The target is the HNH nuclease domain-containing protein from Symbiobacterium.

Target sequence: MARVGRRGKRLRSADRRQERATHQLPCVCGCNAGPGEISRAHIIGRAYESVRNEDWNNLPACWWLHRWLDSEPEGIRCKRSLHALAVGLGRRLEAGDVQPLLRECGYYDWRRRAGGGGP

Starting minibinder sequence: MAELYIKMLRVFKKYLGDDEDKVTELAHEVFMHFAKHYKHLSPESAKKEIRKGFRPYLRRKLKFLAGDRLSPEEIEEIVNELVKLAEEYLEENQ

This is the structural model for those sequences.
Amino acid sequence: MARVGRRGKRLRSADRRQERATHQLPCVCGCNAGPGEISRAHIIGRAYESVRNEDWNNLPACWWLHRWLDSEPEGIRCKRSLHALAVGLGRRLEAGDVQPLLRECGYYDWRRRAGGGGP
Amino acid sequence: MAELYIKMLRVFKKYLGDDEDKVTELAHEVFMHFAKHYKHLSPESAKKEIRKGFRPYLRRKLKFLAGDRLSPEEIEEIVNELVKLAEEYLEENQ
């Protein structure tokens, strides 16, 4: 039997709760992505189990936002800024918290150039 | 809080704008420190605590992290701008 320990079972349960919660929220960037298009973008990478499932660490993000945050230099820097904001607020970031920073970091201009349209 | 962060970021961009990584790291460092130690202060205690604690912190941190890029005059200008932003935030968020 490959029985998962109590820590592993609690982590998987927390993962499922956060997955359900995040997928029901609109993308923080303000686009029209539907629930099936929303994923969990981690501010601090998911390998860091102690914060993986904290509300402040999980952004509801469409494919374009998730890709930008993980792949583009401006997006990676923006994640550092989002970390400061998220810890300062101590809760899940909402569209109003995030959009001014995304604009400051060039996300919307990048998204238009990459073919993702604009919200 | 996002407005305060963005304003702090813009202060650092004014002096270090060609080094976007450094700008981000400085804004992150300063904002995290403010949020941890100062964001809950009442307006009545804010001026004293900022003068006694936040202002010296800012001088030390900027000299350590960016002293090879910033003159002492520029450091003091940045400190004054950041202190103004911090005081304005505390006044508005009673």

All structures and binding outcomes described here were computed rather than measured.

Trial 1 introduced His28Tyr into the starting design, which served as the first template. The variant's predicted grip on the target neither tightened nor loosened. From the binder's second helix, His28 had rested against the target's Arg80 and Ala84 and hydrogen-bonded to its His83. Tyrosine kept those interactions and also leaned on His83. Both side chains combine a flat ring with a polar group, which may explain why they were interchangeable. The template kept histidine.

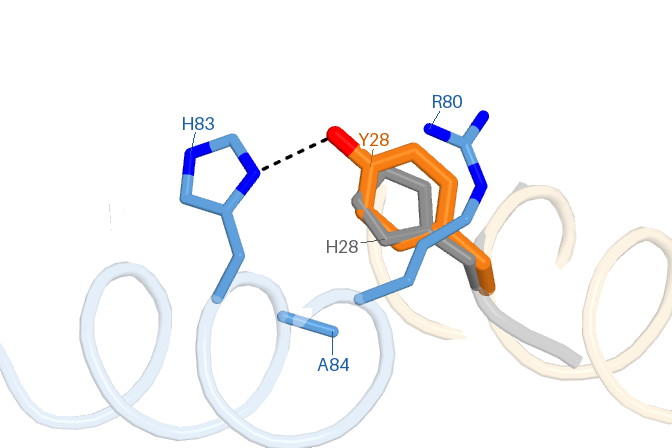
His28Tyr near the target's Arg80, His83 and Ala84, with the old side chain in gray, the new one in orange and target residues in blue. Here and below, any dashes link polar atoms that lie close in one sampled model; the text goes by what most predictions agree on, which may be fewer bonds.

With Arg10Asn, in trial 2, predicted binding came out far weaker than for the template. Arg10, in the binder's first helix, had lain along the target's Glu104 and formed a salt bridge with it. The variant could not be placed reliably on the target. Asparagine is short and neutral, so it probably lacked the reach and chemistry of arginine's guanidinium group.

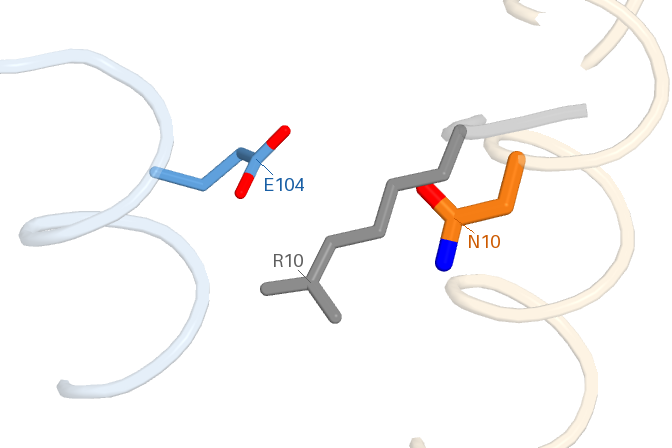
Arg10Asn and the target's Glu104.

The Asp21Tyr variant of trial 3 behaved in the model as a severely compromised binder. Asp21, in the binder's second helix, had formed a salt bridge with the target's Arg77. With tyrosine there, no dependable binding arrangement emerged. Either the loss of the negative charge or the arrival of a bulky ring could have been responsible.

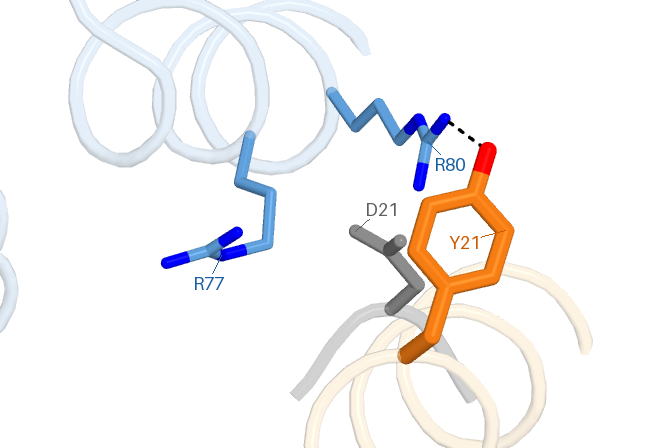
Asp21Tyr beside the target's Arg77 and Arg80.

Trial 4 tested Asp21Ser, and predicted engagement with the target faded sharply. Again the model could not settle on a complex. Serine is small and polar, so bulk alone could not account for both results at this position. The likelier common cause was removal of the carboxylate that paired with the target's Arg77.

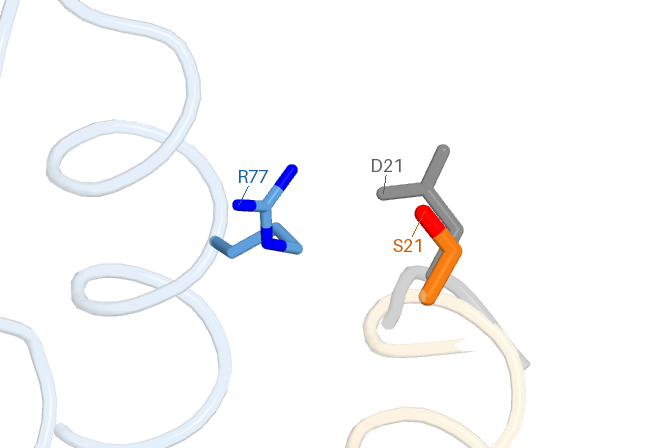
Asp21Ser and the target's Arg77.

According to the structural model, Ala2Gly in trial 5 greatly decreased binding. Ala2, at the start of the binder's first helix, had touched the target's Leu85, and without its methyl group the binder's placement became uncertain. Glycine offers no side chain to a hydrophobic neighbor and also makes helices more flexible. Either effect may have mattered.

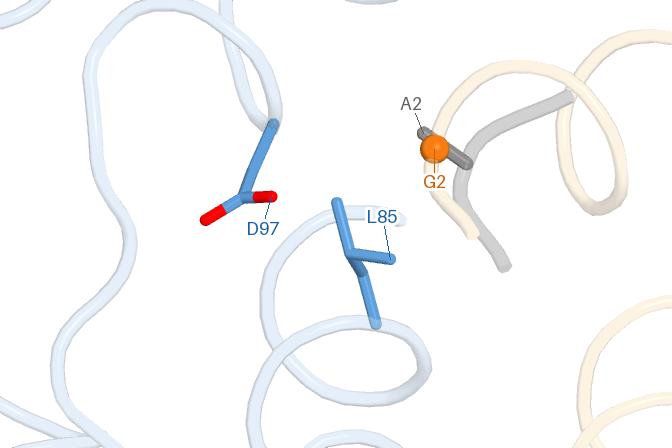
Ala2Gly near the target's Leu85 and Asp97.

Trial 6 made the substitution Arg10Lys, and the predicted grip loosened dramatically. Although lysine preserved the positive charge, the model found no trustworthy complex, so charge alone was apparently not enough opposite the target's Glu104. Arginine reaches slightly farther, and its flat tip can donate hydrogen bonds to both oxygens of a carboxylate, a geometry that lysine's amine cannot reproduce.

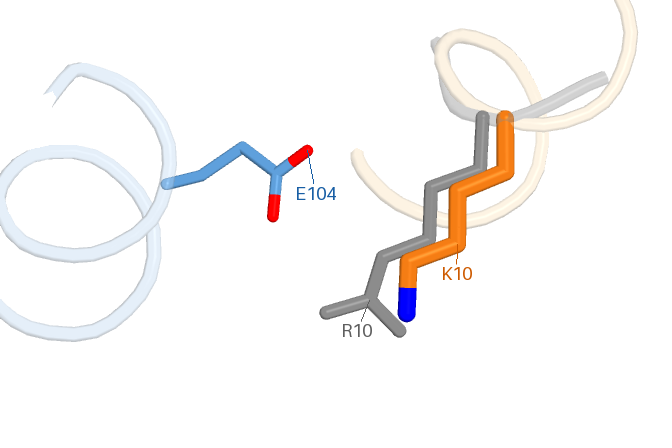
Arg10Lys and the target's Glu104.

With Phe31Leu, in trial 7, computed binding came out weaker than for the template. Phe31, in the binder's second helix, had covered the target's Ala84 and Leu85, whereas leucine reached only Ala84. Elsewhere, the binder's Met1 picked up contacts with the target's Leu85 and Gly88, and its His28 settled against the target's His83. These gains evidently did not compensate, suggesting that this nonpolar patch needed the breadth of the aromatic ring.

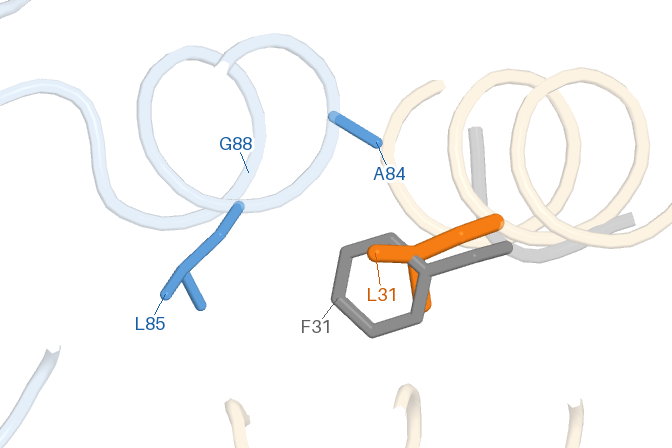
Phe31Leu alongside the target's Ala84, Leu85 and Gly88.

The Arg10His variant of trial 8 was modelled as a badly compromised binder, with no well-defined position on the target. Histidine has a flat, nitrogen-bearing group, but it is shorter than arginine and mostly uncharged at neutral pH. Taken with asparagine and lysine, it suggested that pairing with the target's Glu104 depended on length, charge and shape together.

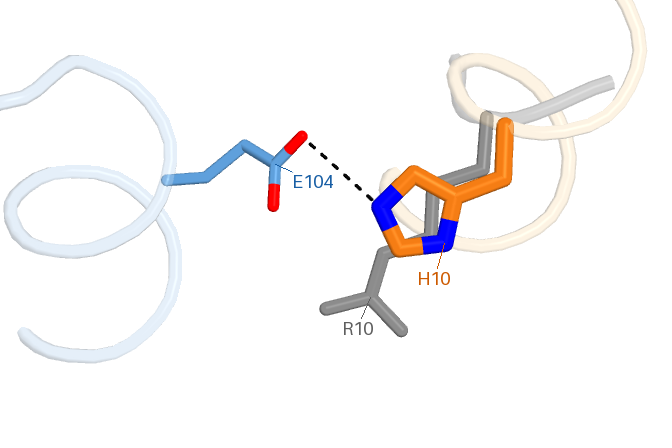
Arg10His and the target's Glu104.

In trial 9, with Glu25Ala, predicted engagement fell away steeply. Glu25, in the binder's second helix, had made no consistent contact with the target, yet the alanine variant could not be docked with any certainty. The contacts did not explain this result. A longer-range attraction to the target's arginines, or a role within the binder itself, remained only a possibility.

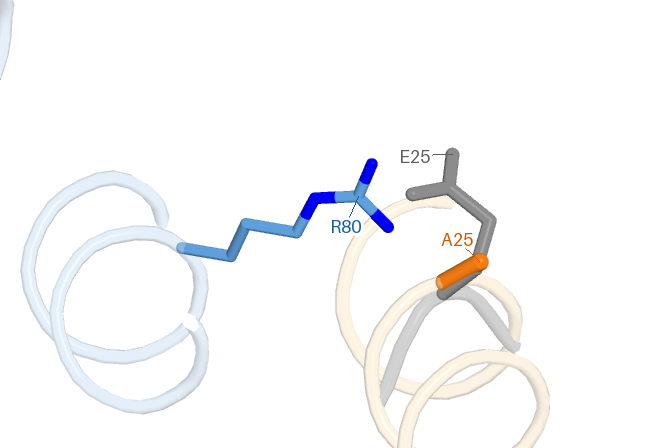
Glu25Ala and the target's Arg80.

The structural model indicated that Glu20Tyr, in trial 10, greatly decreased binding. Glu20, in the binder's second helix, had lain against the target's Arg77 and formed a salt bridge with it. The tyrosine variant yielded no reliable complex. The substitution changed both charge and shape, and one plausible reading was that a large, rigid ring fitted poorly where a slender, flexible side chain had been.

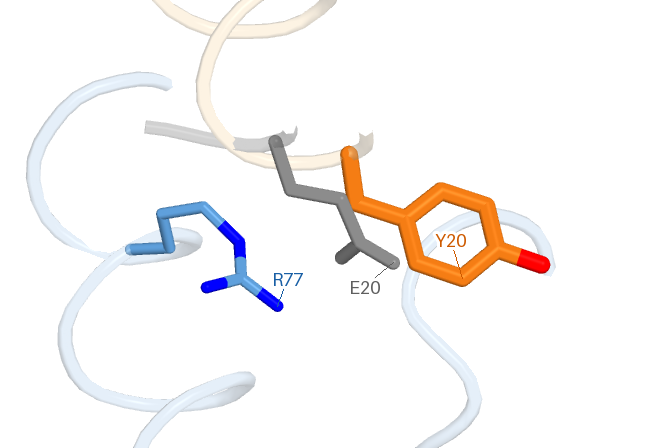
Glu20Tyr and the target's Arg77.

Trial 11 tested Glu20Gln, and the predicted grip on the target tightened. Glutamine, nearly identical to glutamate in shape, stayed against the target's Arg77 but gave up the salt bridge. The charge at position 20 was therefore dispensable, which pointed to shape as the trouble with tyrosine. The contacts did not reveal why glutamine did better, though a neutral amide might have eased repulsion from the binder's neighboring Asp21. The Glu20Gln variant became the template.

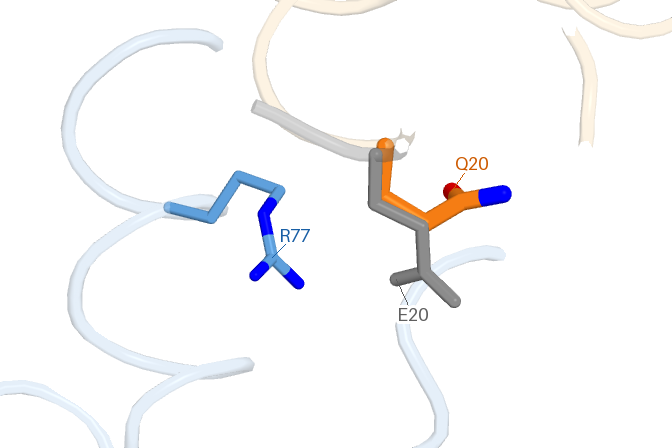
Glu20Gln and the target's Arg77.

With Met1Phe, in trial 12, predicted binding came out weaker than for the new template. Met1, in the loop at the binder's N-terminus, had touched the target's Leu89. Phenylalanine kept that contact and spread onto Leu85 and Gly88, so a broader footprint did not translate into a better outcome. Perhaps the stiff ring was harder to accommodate than flexible methionine, but the contacts alone gave no explanation.

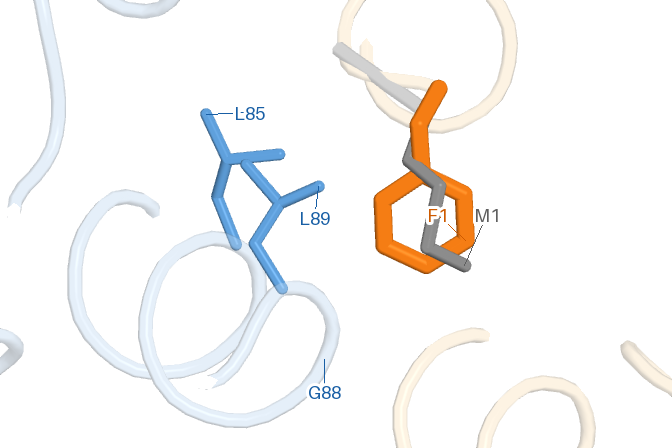
Met1Phe near the target's Leu85, Gly88 and Leu89.

The Ala2Val variant of trial 13 behaved in the model as an improved binder. In the current template, Ala2 touched the target's Leu85 and Asp97. Valine retained both and also reached the target's Pro100. Its branched, nonpolar side chain probably filled space that alanine had left open, consistent with the large predicted loss when glycine removed the side chain altogether. Ala2Val was carried forward in the template alongside Glu20Gln.

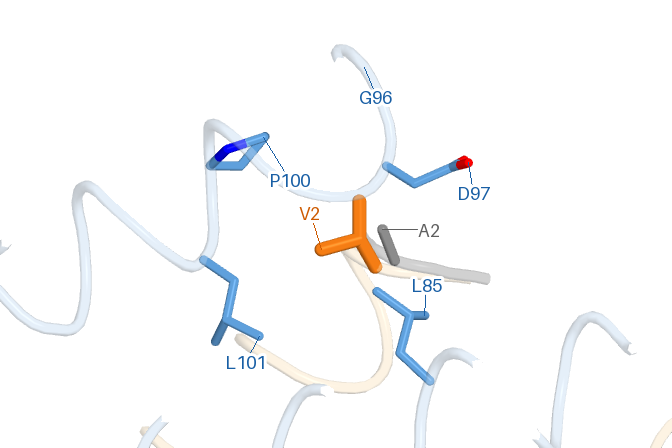
Ala2Val among the target's Leu85, Gly96, Asp97, Pro100 and Leu101.

Trial 14 introduced Phe31Val, and engagement with the target was predicted to fade drastically. Where phenylalanine had spanned the target's Ala84 and Leu85, valine left the model without a credible complex. It is shorter than leucine, which had already lost touch with Leu85, and is less comfortable in a helix. The two substitutions suggested that the penalty grew as the side chain at position 31 shrank.

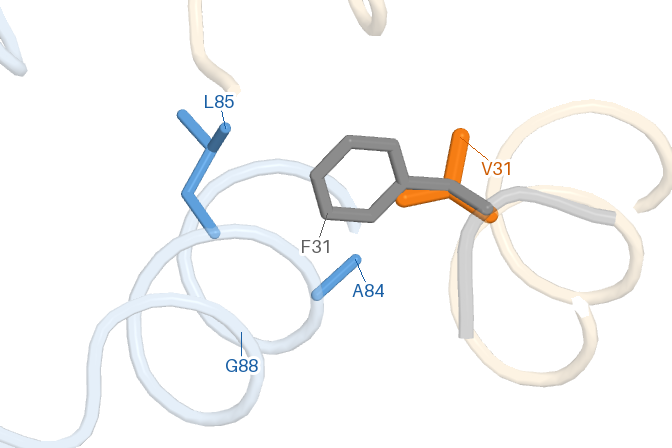
Phe31Val alongside the target's Ala84, Leu85 and Gly88.

According to the structural model, Pro56Ser in trial 15 left binding essentially unaffected. Position 56 lay in the binder's third helix, and neither proline nor serine made lasting contact with the target. Replacing a proline can relax a helix, but any such effect did not show in the predicted binding. The template kept Pro56.

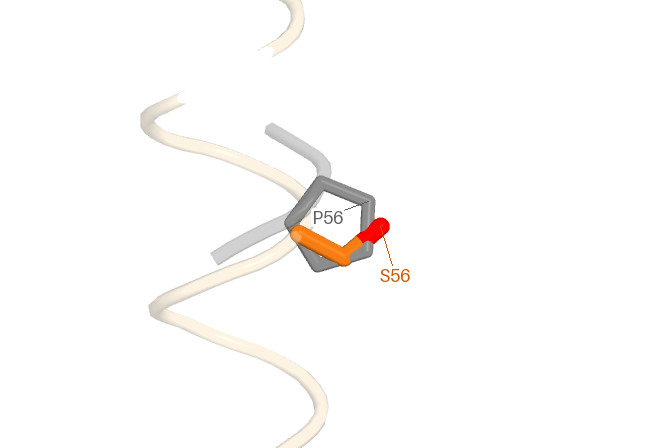
Pro56Ser, with no target residue close enough to be drawn.

In trial 16, with Asp21Pro, the predicted grip loosened severely, and the binder's position on the target was left unresolved. Like tyrosine and serine, proline could not replace aspartate's salt bridge to the target's Arg77. It may also have distorted the binder's second helix, but the missing carboxylate was what all three substitutions shared.

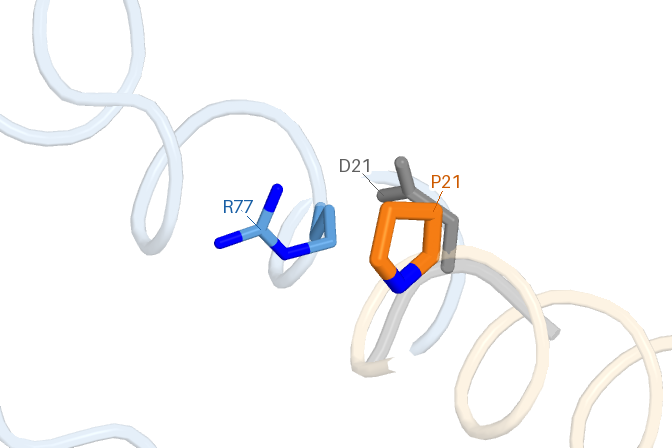
Asp21Pro and the target's Arg77.

The best design overall carried Ala2Val and Glu20Gln. It was predicted to bind far better than the starting design, with a confidently modelled interface in which Gln20 also hydrogen-bonded to the target's Arg77.

Final sequence: MVELYIKMLRVFKKYLGDDQDKVTELAHEVFMHFAKHYKHLSPESAKKEIRKGFRPYLRRKLKFLAGDRLSPEEIEEIVNELVKLAEEYLEENQ

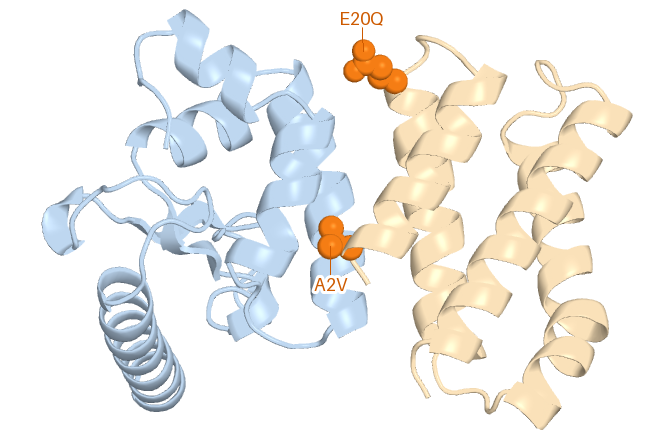
The final complex, with the target in pale blue, the binder in pale orange and the side chains that differ from the start as orange spheres.

The predictions favored a binder that covered the nonpolar middle of this helical site and paired precisely with the charged residues around it. Opposite the target's Ala84 and Leu85, they favored a broad aromatic side chain at binder position 31. At position 2, they preferred a compact, branched hydrophobe such as valine, reaching the target's Leu85, Asp97 and Pro100. The target's Glu104 called for arginine at position 10, and its Arg77 for aspartate at position 21 beside a neutral glutamine at position 20. Position 28 accepted either histidine or tyrosine against the target's Arg80, His83 and Ala84.

Other binder residues contributed to the modelled interface but were never varied. Tyr5 hydrogen-bonded to the target's Ser81 and touched Ala84 and Leu101, while Ile6 met the target's Pro100, Leu101 and Glu104. Thr24 rested on the target's Arg80, and Met32 on its Ala84 and Val87. Lys13 formed a salt bridge with the target's Glu104, and Lys39 hydrogen-bonded to the backbone of its Gly88.

The predictions argued against shrinking the binder's side chains at positions 2 and 31, placing aromatic rings at positions 1 and 20, removing the carboxylate at position 21, or replacing Arg10 even with lysine. They also favored keeping the binder's Glu25, which mattered despite having no steady contact with the target.